Biochemist: The target is a DUF2442 domain-containing protein from Chloroflexota, and the binder is an antibody Fv.

Target sequence: MAIFIDPVAVEPRNGYRIWVRYEDGVEGELDLSHLAGEGVFKAWDDRAFFEGVHINEEGGCVSWGCPPGSDMELDVAPDTGYARLLGITRERISAMSDEDEFFAAVEQAQRARKLAVNA

Starting design: VH: QVQLQESGPGLVKPSQTLSLTCSFSGFSLYKGRVSIGWIRQPSGKGLEWLAHIEYDDDKSYNPSLKSRLTISKDTSKNQVSLKITSVTAADTAVYFCARLFSNIKVFSSWGQGTLVTVSS VL: DIQMTQSTSSLSASVGDRVTITCRASQSINNDLNWYQQKPGKAVKLLIYWAKLLQSGVPSRFSGSGSGTDYTLTISSLQQEDFATYFCQQSDELPWTFGQGTKLEIK

Predicted structure:
């Protein structure tokens, strides 16, 4: 899946939450606890490592860099974060296999967001 | 972060075809999956939207120029091209390309523009 | 086609002033209204979209308001770098159209 908007700011929050802002001003908190303790995300057991979250300027993504003992960067897909901040559930996103379906869902969510701003 | 650069011929004779190229970078994960629009500005005048091409190659043209315009994308070169046929002095302008955020319908990042003069 | 009118073509103000630039659409555009800043020799910069939302990286002294056919861009405390031409643009329906621009001159 692809989106056309990159994250531009990130801050750690309590637990496994982060606050993220995207290029178009979409912002909010993402709860990442569903990943915590699994696979490469065991690195988040180190609180200082989790709090080192930053924007990877080259990749246009939210990143923690390389966990100790790894040469692979730990990051999260920017398109999933964006869609979730628009209110599209993780479950709905994971069920999408078609890029056009993803884009349509994002457009619908942006239309709803615009109506809320105008209200 | 996002960079766009227009290139064009500078000078074109009336009745010829004007060809413009937009080269873009800074879309590290989404190269070639970008929406690009073309906007022009005659000297001392306002801005006029010409065309845009979306990430999925859907195209939109200003109806006042539609029969003369062709927009296309070369994803392997990170380029979008615009052609304008049968040019006249009225086509003399600075031409901009810009990144389109299609989901909110806004031109988020613009090139610096390239001047094209149509003169006999 | 939707006509976008910026009735003031040139506006003079001093550093520190509050400046308001207006834009009128020939029909309701449902807050599909963007504001851009143009400086000579520079890329055009997006300031505001959906009439009210500030683009990332734009100083907070810029704000947008309005609805229906009438929209405004406000600079709360004018800075020297704000000398520029400001354009409104509707994206409610194709062809997308721009206002003619308001040139802000700093005394």
């Amino acid at each position: 899946m692809a989106i056309f908007i990159d994250p531009v700011a990130v801050e750690p929050r309590n637990g496994y939450r982060i606050w993220v802002r995207y290029e178009d001003g979409v912002e909010g908190e993402l709860d990442l606890s569903h990943l915590a303790g699994e696979g490469v995300f065991k690195a988040w057991d180190d609180r200082a490592f989790f709090e080192g979250v930053h924007i990877n300027e080259e990749g246009g993504c939210v990143s923690w860099g390389c966990p100790p003992g790894s040469d692979m960067e730990l990051d999260v897909a920017p398109d999933t974060g964006y869609a979730r901040l628009l209110g599209i559930t993780r479950e709905r996103i994971s069920a999408m296999s078609d890029e056009d379906e993803f884009f349509a869902a994002v457009e619908q969510a942006q239309r709803a967001r615009k109506l809320a701003v105008n209200a | 972060q996002v960079q766009l650069q227009e290139s064009g011929p500078g000078l074109v004779k009336p009745s010829q075809t004007l060809s413009l190229t937009c080269s873009f970078s800074g879309f590290s994960l989404y190269k070639g999956r970008v929406s690009i629009g073309w906007i022009r500005q005659p000297s001392g005048k306002g801005l006029e939207w010409l065309a845009h091409i979306e990430y999925d190659d859907d195209k939109s043209y200003n109806p006042s120029l539609k029969s003369r315009l062709t927009i296309s994308k070369d994803t392997s070169k990170n380029q979008v091209s615009l052609k304008i046929t049968s040019v006249t002095a009225a086509d003399t302008a600075v031409y901009f390309c810009a990144r389109l955020f299609s989901n909110i319908k806004v031109f988020s990042s613009w090139g610096q523009g390239t001047l094209v003069t149509v003169s006999s | 086609d939707i006509q976008m009118t910026q009735s003031t073509s040139s506006l003079s103000a001093s550093v520190g002033d509050r400046v308001t630039i207006t834009c009128r659409a020939s029909q309701s555009i449902n807050n599909d209204l963007n504001w851009y800043q143009q400086k000579p020799g520079k890329a055009v910069k997006l300031l505001i979209y959906w009439a009210k939302l500030l683009q990332s990286g734009v100083p907070s002294r810029f704000s947008g308001s309005g609805s229906g056919t009438d929209y405004t861009l406000t600079i709360s405390s004018l800075q020297q770098e704000d000398f520029a031409t400001y354009f409104c643009q509707q994206s409610d329906e194709l062809p997308w159209t721009f206002g003619q621009g308001t040139k802000l001159e700093i005394k």

Where is the site?

Structural biologist: It spans the target's N-terminal stretch, several acidic loops and the C-terminal helix. Every structure here is modelled, and every binding outcome is a prediction from that model rather than a measurement. Residues are numbered sequentially along each chain, not by an antibody convention.

Biochemist: Does light-chain D32R, in CDR-L1, disrupt association with the target?

Structural biologist: Yes, predicted association worsens. The mutation replaces a short acid with a long, positive side chain. Neither version settles reliably on the target, so contacts cannot tell us why. The starting design remains our baseline.

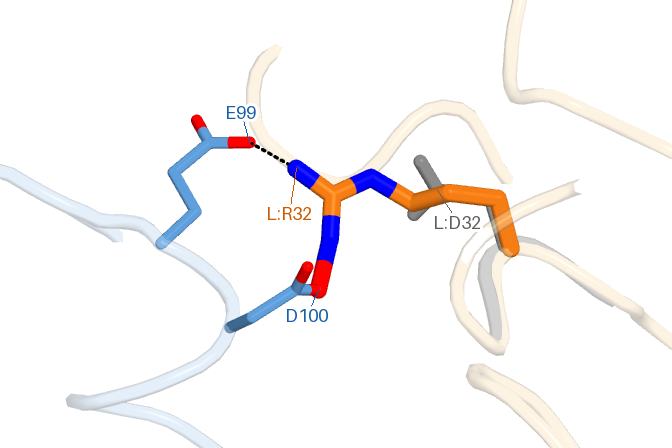
Light-chain D32R near target E99 and D100, with the old binder laid onto the new pose, the old side chain gray, the new one orange and target residues blue. The close-ups each come from a single predicted structure, whose polar contacts are dashed; the text goes by what most predictions agree on, which may be fewer bonds.

Biochemist: Does heavy-chain R99F, in CDR-H3, represent an improvement?

Structural biologist: No, a predicted regression. An aromatic ring replaces a charged hydrogen-bond donor, but the binder's placement is still too uncertain to identify a lost partner. R99 stays.

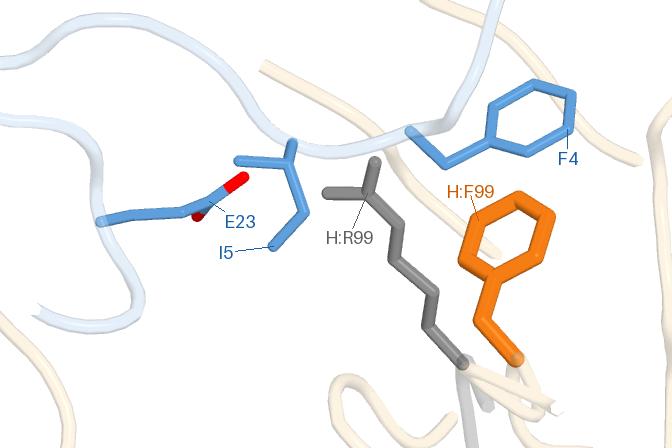
Heavy-chain R99F with target F4, I5 and E23.

Biochemist: Do heavy-chain S28T and F101R together improve, impair or maintain binding?

Structural biologist: They are expected to impair it. One adds a methyl group in CDR-H1, and the other trades a ring for a positive charge in CDR-H3. There is no trustworthy arrangement to inspect, and neither mutation can be blamed alone. Both are dropped.

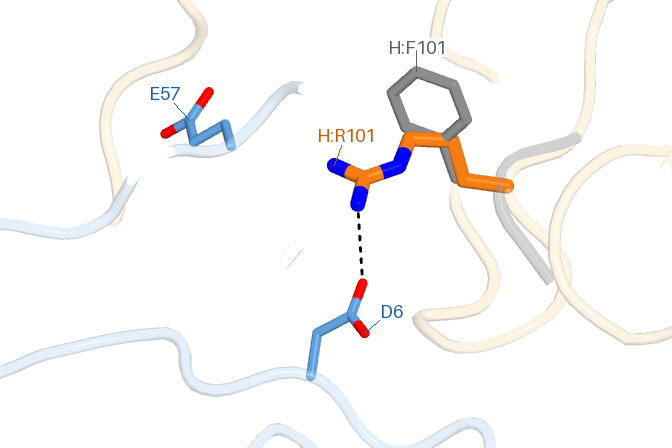
Heavy-chain F101R with target D6 and E57, the old binder overlaid on the new pose.

Biochemist: Does light-chain K52L, in CDR-L2, favour or disfavour binding?

Structural biologist: It disfavours binding in the model. Leucine removes a charge and adds a branched hydrophobic group, but with the docking unresolved before and after, the cause is unclear. The baseline is unchanged.

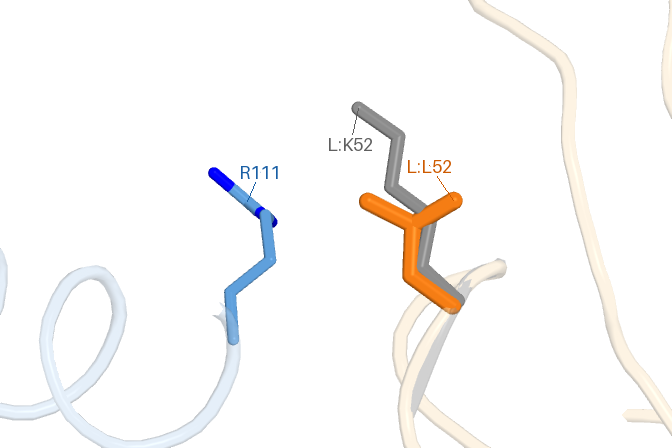
Light-chain K52L with target R111, the old binder overlaid on the new pose.

Biochemist: Is the binder improved by light-chain Q55L, also in CDR-L2?

Structural biologist: It appears so, and the predicted gain is large. The complex now has a well-defined arrangement, with leucine resting against target E23. Glutamate has a hydrocarbon stem beneath its charge, which may suit a nonpolar neighbour, although that contact hardly explains so large a change. This becomes the baseline.

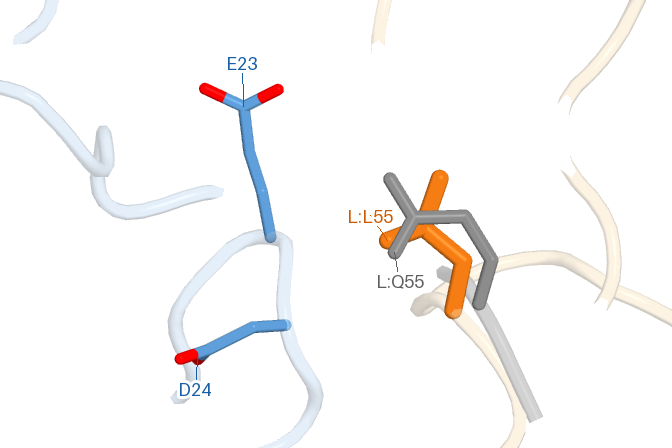
Light-chain Q55L with target E23 and D24.

Biochemist: Does heavy-chain Y55R, in CDR-H2, disrupt association?

Structural biologist: Yes, modelled association suffers. Tyrosine lies against target F103. Arginine keeps that contact, adds target M1 and A2, and hydrogen-bonds to the M1 backbone, yet fares worse. Perhaps an aromatic ring suits this largely hydrophobic patch better than a charge that must shed water. Tyrosine stays.

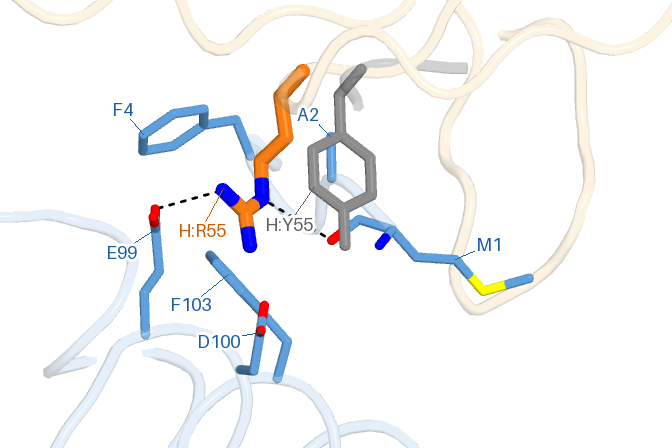
Heavy-chain Y55R with target M1, A2, F4 and F103.

Biochemist: Does the variant with heavy-chain L29R and F101M represent an improvement?

Structural biologist: Yes, a predicted improvement. In CDR-H1, L29 has no lasting partner, whereas arginine forms salt bridges with target D6 and D79, hydrogen-bonds to the I5 and G60 backbones, and lies against G60 and P78. In CDR-H3, phenylalanine contacts target F4, I5 and E23, while methionine keeps only I5.

The binder also shifts. Heavy-chain Y30 gains hydrogen bonds to target D6 and the I5 backbone, and heavy-chain R33 meets target F4. Heavy-chain Y55, R99 and N103 lose their respective contacts with target F103, D6 and Q110. Arginine plausibly suits this acidic patch, but the step does not separate the mutations. Both enter the baseline.

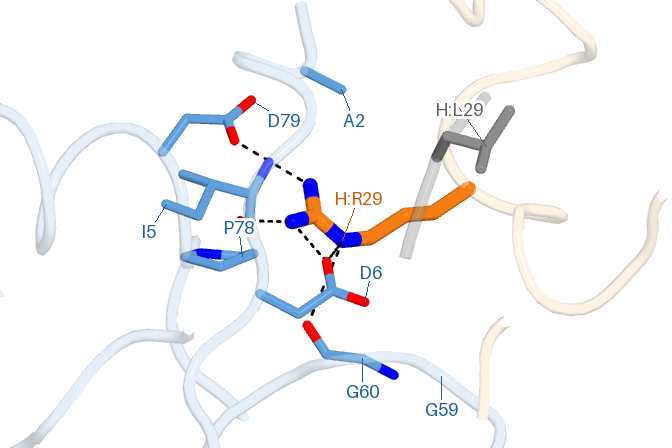
Heavy-chain L29R with target I5, D6, G60, P78 and D79.

Biochemist: What is your estimate for heavy-chain R29M?

Structural biologist: It likely impairs binding, according to the model. Methionine is long but uncharged, and arginine's whole network gives way to a backbone-to-backbone hydrogen bond with target G59. Heavy-chain Y30 also loses its bonds to target I5 and D6. This isolates position 29 and suggests that charge and hydrogen bonding matter beyond length. R29 is kept.

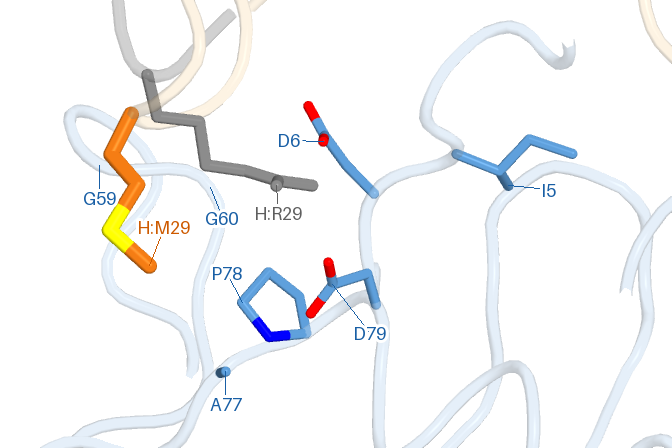
Heavy-chain R29M with target D6, G59, G60 and D79.

Biochemist: Does light-chain S56W, in CDR-L2, favour or disfavour binding?

Structural biologist: It disfavours predicted binding. Serine hydrogen-bonds to target R21 and the backbone of Y22, E23 and G25. Tryptophan exchanges those bonds for packing against target V8, A9, R21 and E23. Heavy-chain M101 gains contact with target E23, and light-chain K52 bonds to the target's V117 backbone, but these apparently don't compensate. A small hydroxyl seems to fit this turn better, so serine stays.

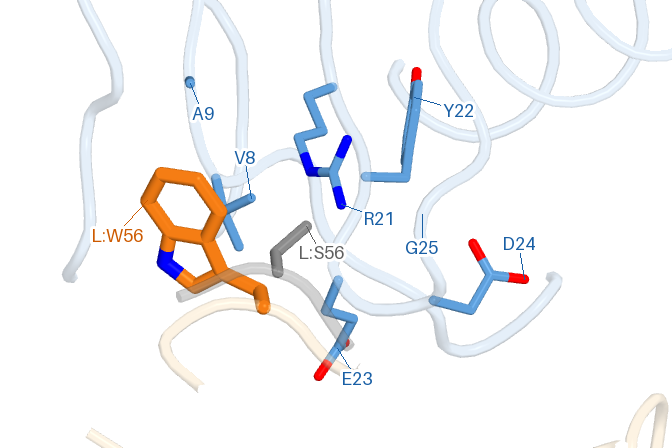
Light-chain S56W with target V8, A9, R21, Y22, E23 and G25.

Biochemist: Is the binder improved by light-chain N30T, in CDR-L1?

Structural biologist: It appears not; the prediction is about the same. Both residues hydrogen-bond to target K114 through their own backbone, which probably explains why the side-chain swap matters little. The baseline keeps N30.

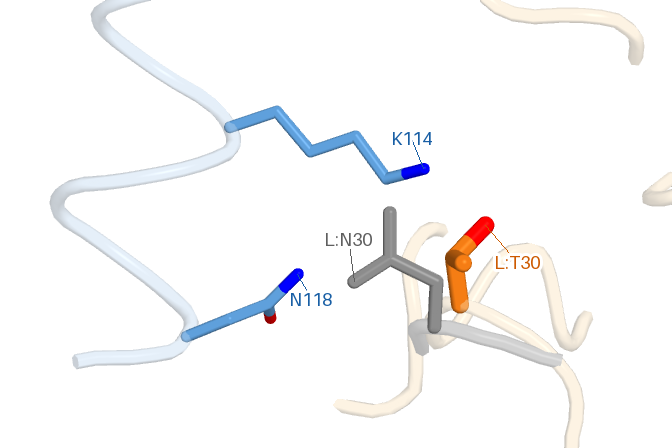
Light-chain N30T with target K114 and N118.

Biochemist: Does light-chain Y49K, in the framework, disrupt association?

Structural biologist: Yes, predicted association is severely disrupted. Tyrosine rests on target D24 and hydrogen-bonds to its backbone and to R113. Lysine makes a salt bridge with D24, but brings its positive charge close to R113. Light-chain S56 also loses bonds to target R21 and the E23 and G25 backbones. Repulsion and that damaged network probably outweigh the bridge and some new packing elsewhere. Y49 stays.

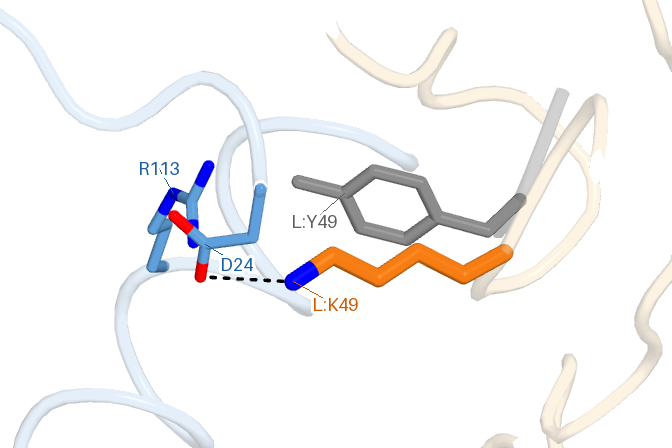
Light-chain Y49K with target D24 and R113.

Biochemist: Does light-chain L54D, in CDR-L2, represent an improvement?

Structural biologist: No, a computed regression. Either residue only grazes target D24 and G25. Although some packing appears elsewhere, light-chain S56 loses hydrogen bonds to the target's Y22 and E23 backbones. An added acid beside this acidic turn may unsettle the loop. Leucine is retained.

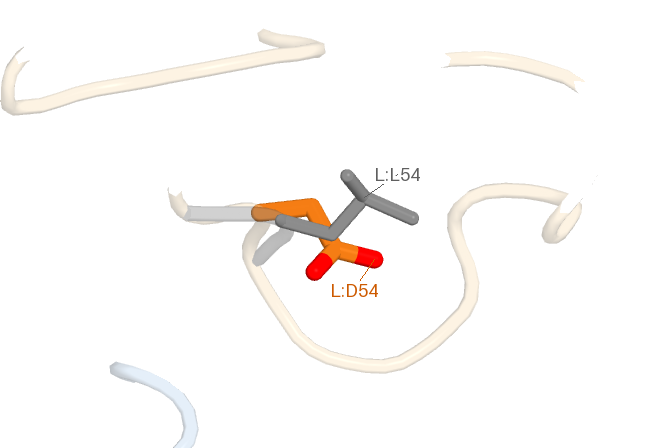
Light-chain L54D, with no target residue close enough to be drawn.

Biochemist: Would heavy-chain I104L, in CDR-H3, improve, impair or maintain binding?

Structural biologist: It likely improves it, by the prediction. Isoleucine brushes target D24 and Q110, and leucine adds only a glancing contact with I5. However, heavy-chain M101 now meets target E23, and heavy-chain N103 regains its hydrogen bond to target Q110. Moving the side chain's branch point may let these neighbours settle better. This is the new baseline.

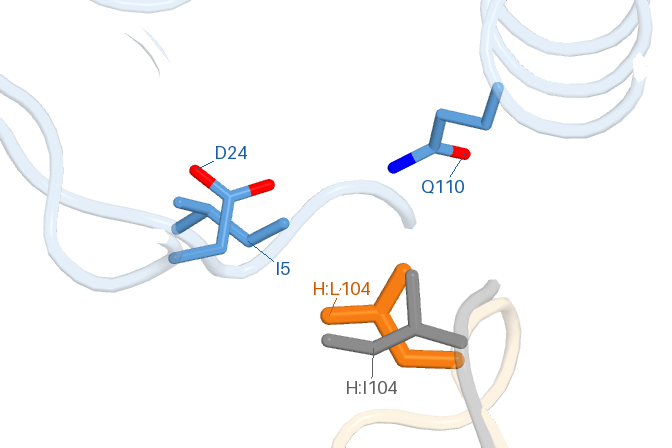
Heavy-chain I104L with target I5, D24 and Q110.

Biochemist: Does heavy-chain S28R, in CDR-H1, favour or disfavour binding?

Structural biologist: It does neither appreciably in the model. Serine's hydrogen bond to the target's E58 backbone is replaced by packing and a salt bridge with the same residue, while heavy-chain Y30 gains a bond to the target's F4 backbone. The exchange seems roughly even, perhaps because ordering a flexible arginine has a cost. S28 stays.

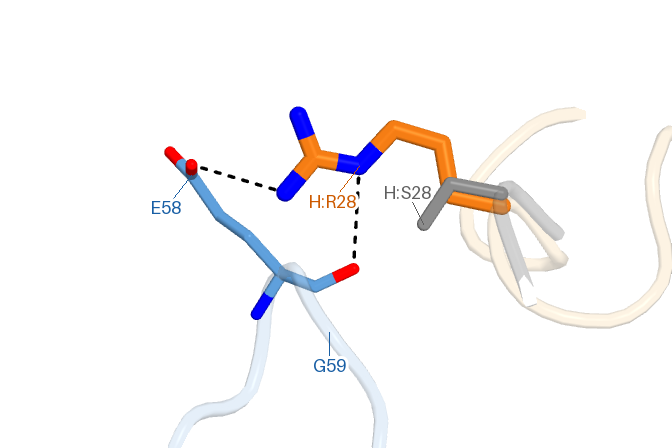
Heavy-chain S28R with target E58 and G59.

Biochemist: Is the binder improved by light-chain K52V, in CDR-L2?

Structural biologist: It appears not; expected binding hardly changes. Both side chains lean on target V117, and heavy-chain Y30 again gains a bond to the target's F4 backbone. The V117 contact seems not to need a charge, though leucine's poorer result in the starting design warns against assuming any hydrophobic residue will do. K52 stays.

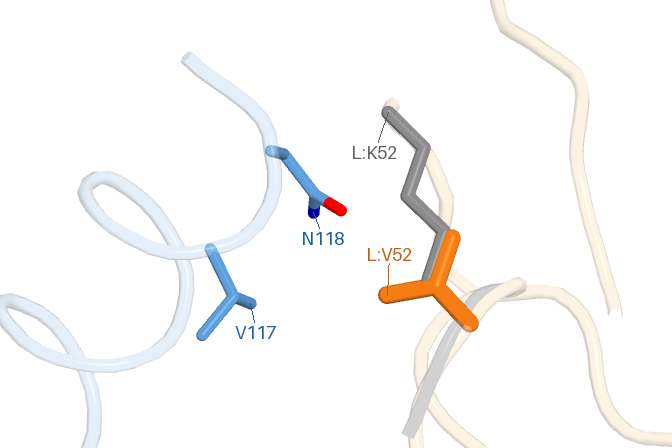
Light-chain K52V with target V117 and N118.

Biochemist: Which design comes out best overall?

Structural biologist: The one carrying light-chain Q55L and heavy-chain L29R, F101M and I104L. Its predicted binding is far better than the starting design's, and its interface is modelled with confidence.

Final design: VH: QVQLQESGPGLVKPSQTLSLTCSFSGFSRYKGRVSIGWIRQPSGKGLEWLAHIEYDDDKSYNPSLKSRLTISKDTSKNQVSLKITSVTAADTAVYFCARLMSNLKVFSSWGQGTLVTVSS VL: DIQMTQSTSSLSASVGDRVTITCRASQSINNDLNWYQQKPGKAVKLLIYWAKLLLSGVPSRFSGSGSGTDYTLTISSLQQEDFATYFCQQSDELPWTFGQGTKLEIK

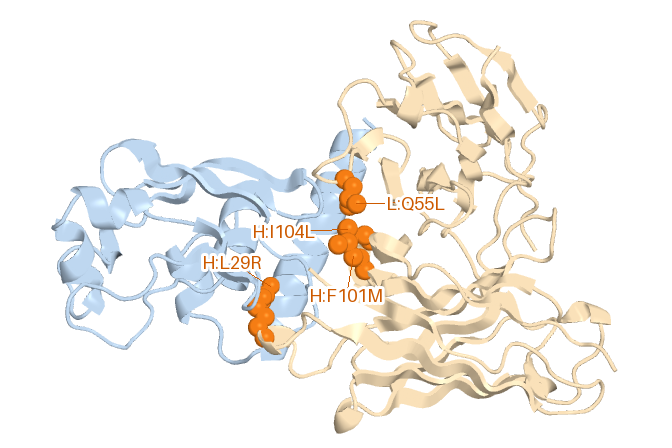
The whole final complex, with the target pale blue, the binder pale orange and the side chains that differ from the start as orange spheres.

Biochemist: So what does this target want from a binder?

Structural biologist: The predictions favour arginine at heavy-chain 29, reaching target D6 and D79. Around the target's E23 to G25 turn, they favour light-chain tyrosine at 49, leucines at 54 and 55, and a small hydrogen-bonding serine at 56. Leucine at light-chain 55 and heavy-chain 104 may help indirectly, since neither is a main contact in the final model.

That model also covers target F4 with heavy-chain Y30, R33 and Y55, and pairs heavy-chain R99 with target E23. On the C-terminal helix, light-chain D32 forms a salt bridge with target K114, while light-chain W50 lies across target Q110, R113 and K114.

The predictions argue against removing those charge pairs, or introducing a positive charge at light-chain 49 or heavy-chain 55, an acid at light-chain 54, or bulk at light-chain 56. They favour charges matched to their whole neighbourhood, with the hydrogen bonds to the target's backbone kept intact.